Student: The target is a thiol:disulfide interchange protein from Burkholderia, possibly a single domain of it: MASLLPFALAAICDNAHASQEDHLKRILQQKVPELEIGSVSRSPIGGLYEIVANSRIFYSNSTGTYILVGDIINASSQENLTETRLNKMNSAALRDLPLRHAIKIQNGSGKRVISTFFDPNCSFCKKMSRELNKIPDATLYIFLYPVLSQDSVAKSEMILCAEDPSLAWRTWVKK

The starting design is a 68-residue minibinder: LLNELFFMMSDDADEDFKEEEEELERLAKEIEEAKDDPEKEEEAQDKYIEALKKMMRKSGAGMPLFVQ

Predicted structure:
């Protein structure tokens, strides 16, 4: 009868062939050590690889010799494939977020759900929080992500431990 | 080499946001003016959110915006 052994061997062999993307990742990491590469994968264009780094998408040839900064747009549909890819990655990550640990702000009906990560000492993040609050009918989930300094950790703890974390955050971003 | 490319992208960040901030103000006003037309208000909110996404993407801050 059919053996389980052939299925296990096929699965092991398939897992062994992800080396080109890993090799390119190492090359790029060596060339730009400060780059925070999240993933390297194939792009819609043969010979180009998609590089997810610092929450952005770049492209490179297989050897890391050339870097392309820009978007891939399907000329027929006019779909921006780079933006679509970013949205898909973000949507997948959203499904696993522990929303009960976020600062929740509801405006109006709250039917639009928006989640993001902010460091309390990031001035651009504070500006974006203020702009996000202008959207009617949005529920905002803000996850504090204190990566800039130890003071960011302390401020995040003070805000989250306040009696009303939502009020504490809204007051903080106005300062 | 690659630092120079990365640096060029950084140099434009502050000045690039003046136009985006002005666009956000126009779109916020469009939302307010569309309050009596649910379809126009929803469209104006979509435009505002897309402008925010573009601004966050250009910032290089690395903070994703998840919209459902």
């Amino acid at each position: 009868m059919a053996s389980l052994l052939p299925f296990a061997l096929a699965a092991i062999c398939d897992n062994a062939h992800a080396s080109q993307e890993d090799h390119l990742k190492r090359i790029l990491q060596q060339k730009v050590p400060e780059l925070e590469i999240g993933s390297v994968s194939r792009s819609p264009i043969g010979g180009l690889y998609e590089i997810v780094a610092n929450s952005r998408i770049f492209y490179s040839n297989s050897t890391g010799t050339y870097i392309l900064v820009g978007d891939i747009i399907n000329a027929s549909s006019q779909e921006n494939l780079t933006e679509t890819r970013l949205n898909k990655m973000n949507s997948a990550a959203l499904r696993d977020l522990p929303l009960r640990h976020a600062i929740k702000i509801q405006n109006g009906s709250g039917k639009r759900v928006i989640s993001t990560f902010f460091d309390p000492n990031c001035s651009f993040c504070k500006k974006m929080s203020r702009e996000l609050n202008k959207i009617p009918d949005a529920t905002l989930y803000i996850f504090l992500y204190p990566v800039l300094s130890q003071d960011s950790v302390a401020k995040s703890e003070m805000i989250l431990c306040a009696e009303d974390p939502s009020l504490a955050w809204r007051t903080w971003v106005k300062k | 080499l690659l630092n120079e490319l990365f640096f060029m992208m950084s140099d434009d960040a502050d000045e690039d946001f003046k136009e985006e901030e002005e666009e956000l103000e126009r779109l916020a006003k469009e939302i307010e003016e569309a309050k009596d037309d649910p379809e126009k208000e929803e469209e104006a909110q979509d435009k505002y959110i897309e402008a925010l996404k573009k601004m966050m993407r250009k910032s290089g801050a690395g903070m994703p915006l998840f919209v459902q």

What does the site look like?

Tutor: The target offers a largely hydrophobic strand, R112 to F118, and a helix carrying F124, M128, E131 and L132. The binder meets them with two helices and its C-terminal tail. All structures and outcomes here are computed predictions, not measurements.

Student: With the starting design as the current lead, what is your verdict on the binder mutations E42->V and I49->Q?

Tutor: Very unfavourable; predicted binding drops sharply. I49 lay against target R112, I114 and I135, and E42 hydrogen-bonded to that arginine through the backbone. The variant has no reliable placement. A polar glutamine probably suits that greasy patch poorly, though either mutation could be responsible.

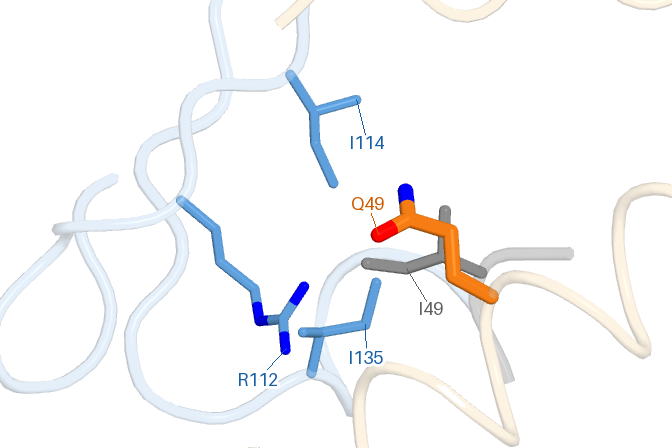
I49->Q is overlaid on the earlier pose beside target R112, I114 and I135, with the old side chain gray, the new one orange and target residues blue. In every panel, a dashed line is a polar contact in that particular model; a bond that most other predictions lack is treated as absent in the text.

Student: Any binding penalty from L2->I, L5->Y, F6->S and F66->L?

Tutor: None predicted, and no bonus, so the current lead stays. The pose shifts, and the first three positions make little contact. L66 gives up target N90 and F117 for S91, but keeps target L94 and the backbone bond to S115, which may be enough.

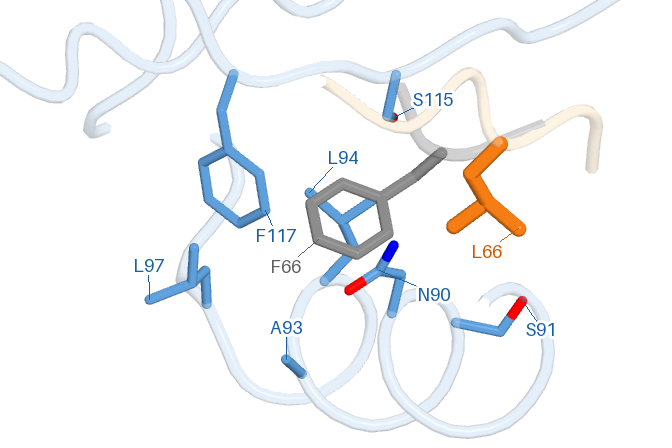
F66->L is shown with target N90, S91, L94, S115 and F117.

Student: If the binder carried N3->H and M55->A, would binding get stronger?

Tutor: No, it is predicted to weaken. H3 gains a hydrogen bond to target E34, but where M55 covered target F124 and M128, alanine only grazes F124. The lost hydrophobic packing plausibly outweighs the new bond.

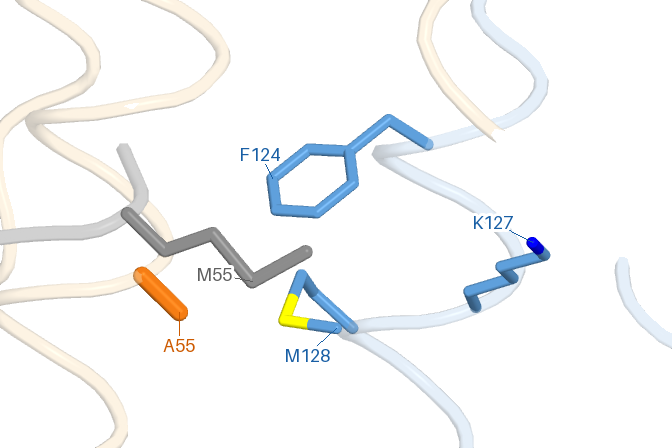
M55->A is shown with target F124, K127 and M128.

Student: Are L5->H, M9->F, S59->D and V67->N bad news for binding?

Tutor: Yes, very bad in the prediction, with no convincing bound arrangement. S59 rested on target F124, V67 brushed target V113 and I114, and the other two made little contact. Charge beside the aromatic ring may be costly, but the mutations cannot be separated.

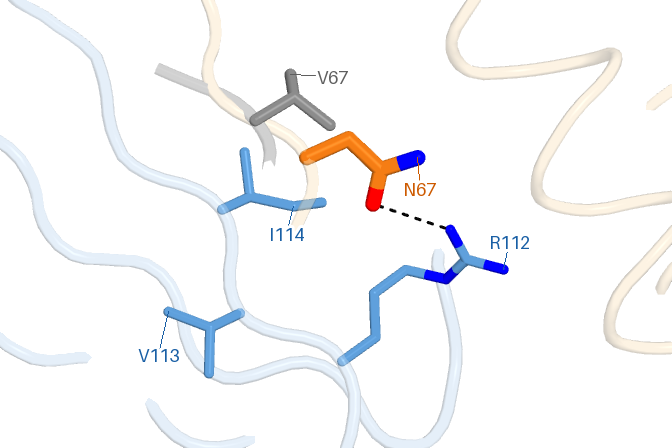
V67->N is shown with target R112, V113 and I114.

Student: Is binding preserved, improved or reduced following F6->P and E21->D?

Tutor: Improved, as modelled, and this variant becomes the current lead. Binder position 6 trades a faint contact with target N54 for one with V69. In the first helix, the shorter D21 keeps the salt bridge to target K127. These contacts do not explain the gain.

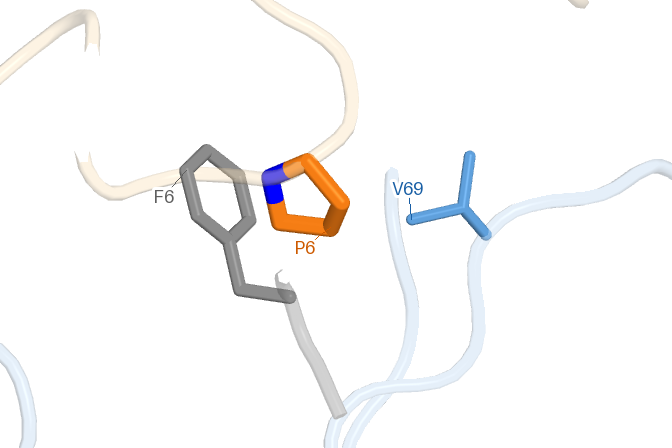
F6->P is shown near target V69, with the old binder overlaid on the new pose.

Student: Rate D11->N, I49->E, E50->N and G62->R: helps, hurts or neutral?

Tutor: Hurts predicted binding badly. E49 forms a salt bridge with target R112 but loses the isoleucine's packing on target I114 and I135. N50 removes a like-charge pairing with target E83, while N11 and R62 make only glancing contacts. This again suggests that position 49 needs a hydrophobic side chain.

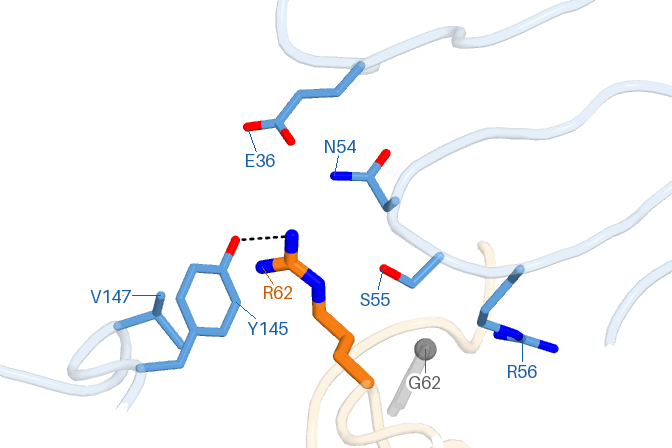
G62->R is shown with target N54, S55 and R56.

Student: What verdict would you give M63->F and L65->W?

Tutor: Unfavourable; computed binding goes down. In the tail, F63 reaches target Y145 and W65 adds target M128. However, binder P64 loses its backbone bond to target T116, and I49 leaves target I114. The larger rings may disturb how their neighbours sit.

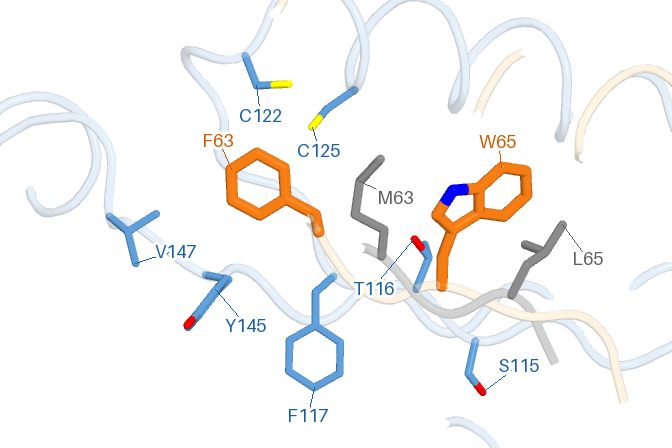
L65->W and M63->F are shown with target T116, F117 and Y145.

Student: Do E4->F and K53->Q carry a penalty?

Tutor: None is predicted, nor any gain, so neither is kept. Near the N-terminus, F4 finds new contacts with target L35 and F58. In the second helix, Q53 gives up target E83 and only skims N87. The effects may cancel, or both may be small.

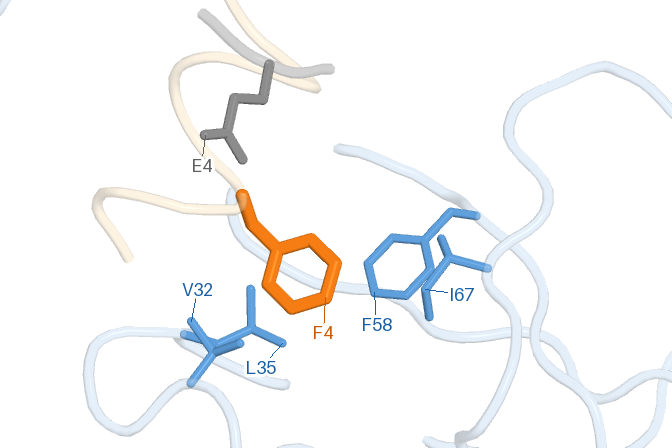
E4->F is shown near target L35 and F58, with the old binder overlaid on the new pose.

Student: Would L52->G, K53->R, R57->L and M63->F strengthen binding?

Tutor: No, it is expected to weaken greatly, and no dependable pose emerges. L52 sat against target M128, E131 and L132, and R57 formed salt bridges with target D71 and E83. Glycine has no side chain and tends to destabilise helices, while leucine cannot pair with acids, so both are suspects.

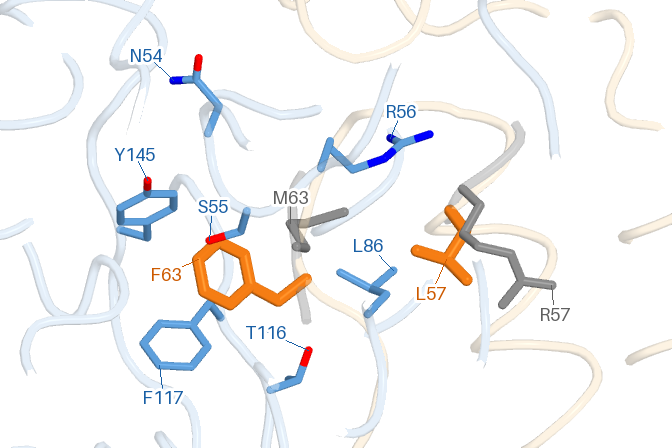
M63->F and R57->L are shown with target L86, T116, F117 and Y145.

Student: Is the pair L52->F and F66->D bad news?

Tutor: Yes, modelled binding falls. F52 keeps the leucine's partners. D66 gains a hydrogen bond to target S91 and a salt bridge to R95, but loses the ring's contacts with target N90 and F117. Polar links may be poor compensation there, although F52 could share the blame.

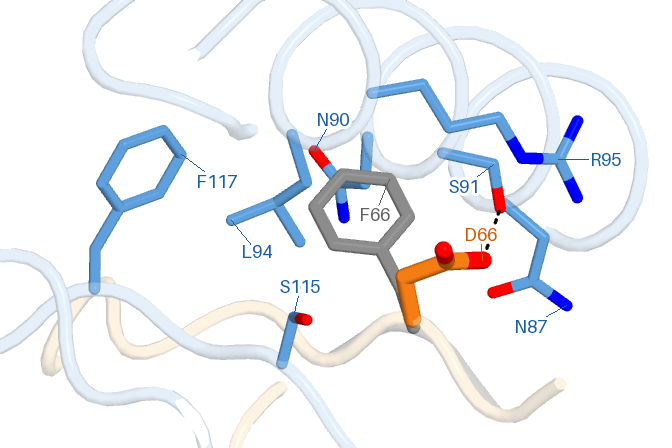
F66->D is shown with target N90, S91, R95 and F117.

Student: Do L2->V and E50->L preserve, improve or reduce binding?

Tutor: They preserve it in the prediction, and the current lead stands. V2 picks up target V32, while L50 removes the charge near target E83 without finding a steady partner. Relieving that repulsion seems to offer little.

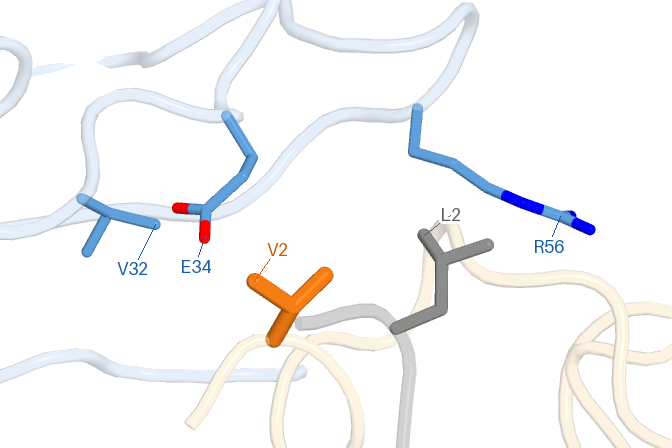
L2->V is shown with target V32, E34 and R56.

Student: How do you rate Q45->H with K53->P?

Tutor: It hurts predicted binding severely, leaving no trustworthy pose. Q45 hydrogen-bonded to target R112 and the backbone of P136, and K53 leaned on target E83. Proline probably disrupts the binder's second helix, and histidine may not reproduce the glutamine's bonds.

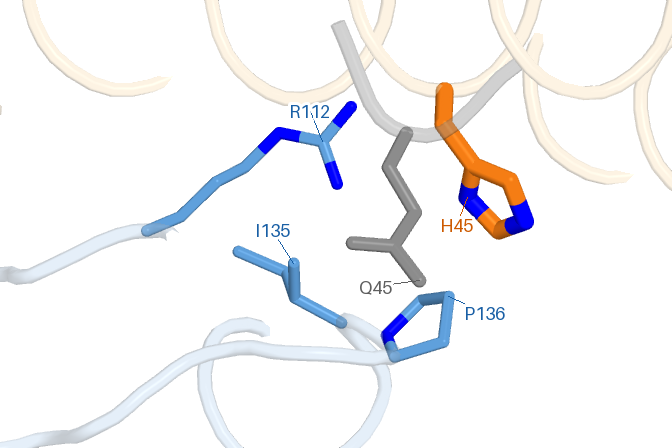
Q45->H is shown with target R112, I135 and P136.

Student: What is the verdict on N3->P, G62->V, M63->G and F66->Y?

Tutor: Favourable; predicted binding rises, and all four join the current lead. Where G62 hardly made contact, V62 packs against target F124 and C125 and makes a backbone hydrogen bond to target R56. Y66 retains the phenylalanine's contacts and adds target A93 and L97. P3 and G63 touch little, so fuller tail packing is a likely reason, though no mutation is tested alone.

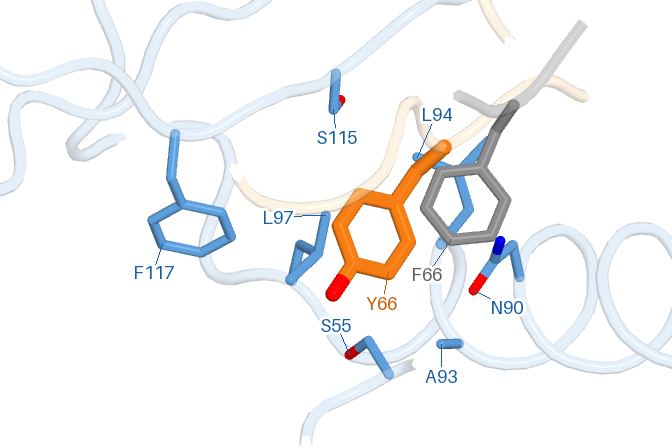
F66->Y is shown with target N90, A93, L94, L97 and F117.

Student: Any penalty from A61->F and Q68->N?

Tutor: Yes, a predicted penalty. F61 reaches target F118, C122, F124 and C125, but binder M56 loses target F118. The shorter N68 keeps its backbone bond to target V113 yet lets go of L94. The new ring may displace existing packing, or the lost tail contact may matter.

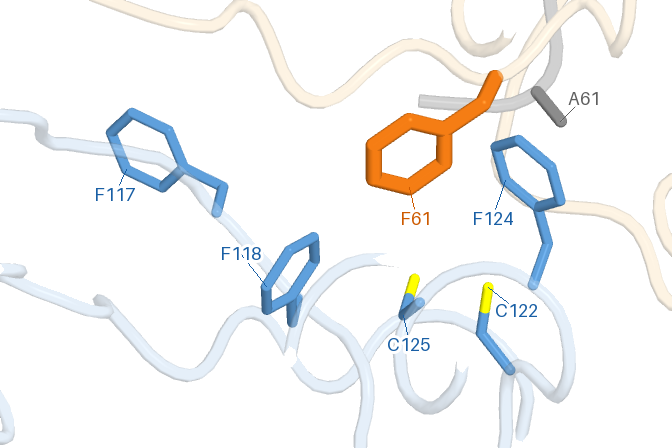
A61->F is shown with target F118, C122, F124 and C125.

Student: With L5->A, I31->K, Q45->L and R57->E, would binding get stronger?

Tutor: No, it is computed to be much weaker, and the pose moves. Position 5 still has no steady partner, K31 loosens contact with target P136, and L45 loses the hydrogen bonds to target R112 and D137. E57 swaps a salt bridge with target D71 for a like charge near E83. Losing these polar matches probably contributes.

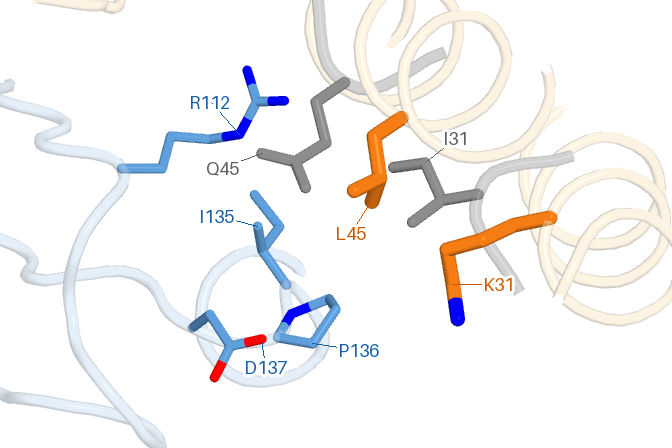
Q45->L and I31->K are shown with target R112, P136 and D137.

Student: Are F7->L, D11->H, A13->P and Q45->M bad news?

Tutor: Yes, predicted binding falls steeply, and the binder shifts. L7 loses target N54 and H11 loses a hydrogen bond to target S123, though P13 gains contact with target S123 and K127. M45 lies against target I135 and P136 without the glutamine's hydrogen bonds. Every variant replacing Q45 fares poorly, suggesting its amide matters, but each carries other mutations.

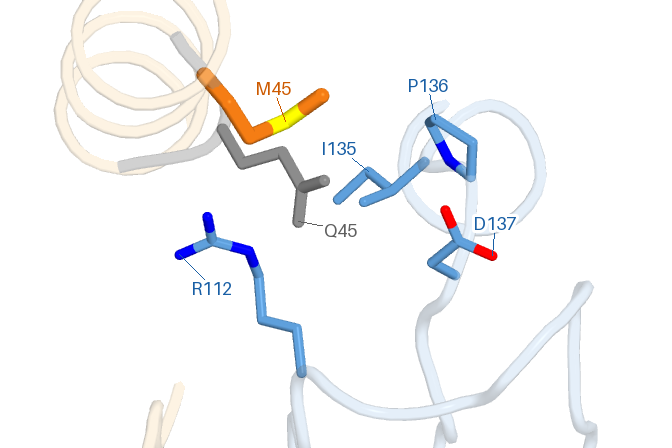
Q45->M is shown with target R112, I135, P136 and D137.

Student: Which design is best overall?

Tutor: The one carrying N3->P, F6->P, E21->D, G62->V, M63->G and F66->Y. Its modelled interface is confident, and it is predicted to bind far better than the start: LLPELPFMMSDDADEDFKEEDEELERLAKEIEEAKDDPEKEEEAQDKYIEALKKMMRKSGAVGPLYVQ

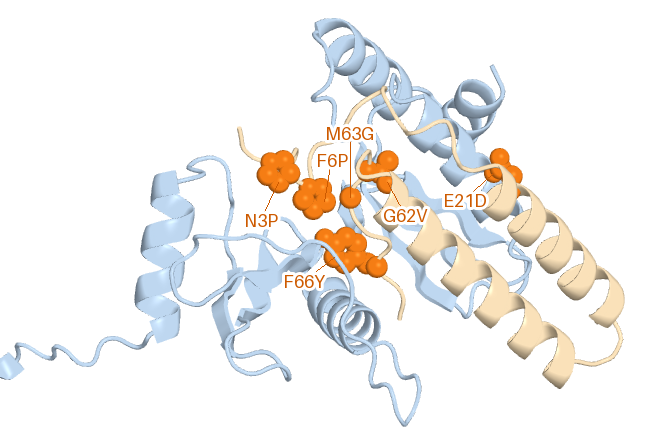
The whole final complex is shown with the target pale blue, the binder pale orange and side chains that differ from the start as orange spheres.

Student: So what does this target want from a binder?

Tutor: The predictions favour a hydrophobic face on the binder's second helix: I49 against target I114 and I135, and L52, M55 and M56 over target F118, F124, M128 and L132. Around it they favour matched polar groups, with Q45 bonding to target R112 and D137, R57 pairing with target D71, and an acid at 21 facing target K127. In the tail they favour valine at 62, an aromatic ring at 66, where leucine seems tolerated, and backbone bonds from 64, 66 and 68 to the target's strand.

Because the mutations come in groups, each preference is an inference. The predictions argue against polar residues at 49, an acid at 66, shrinking 52 or 55, replacing Q45 or R57, and putting proline or glycine within the second helix. They also discourage bulky rings at 61, 63 or 65, where new contacts come with the loss of existing ones.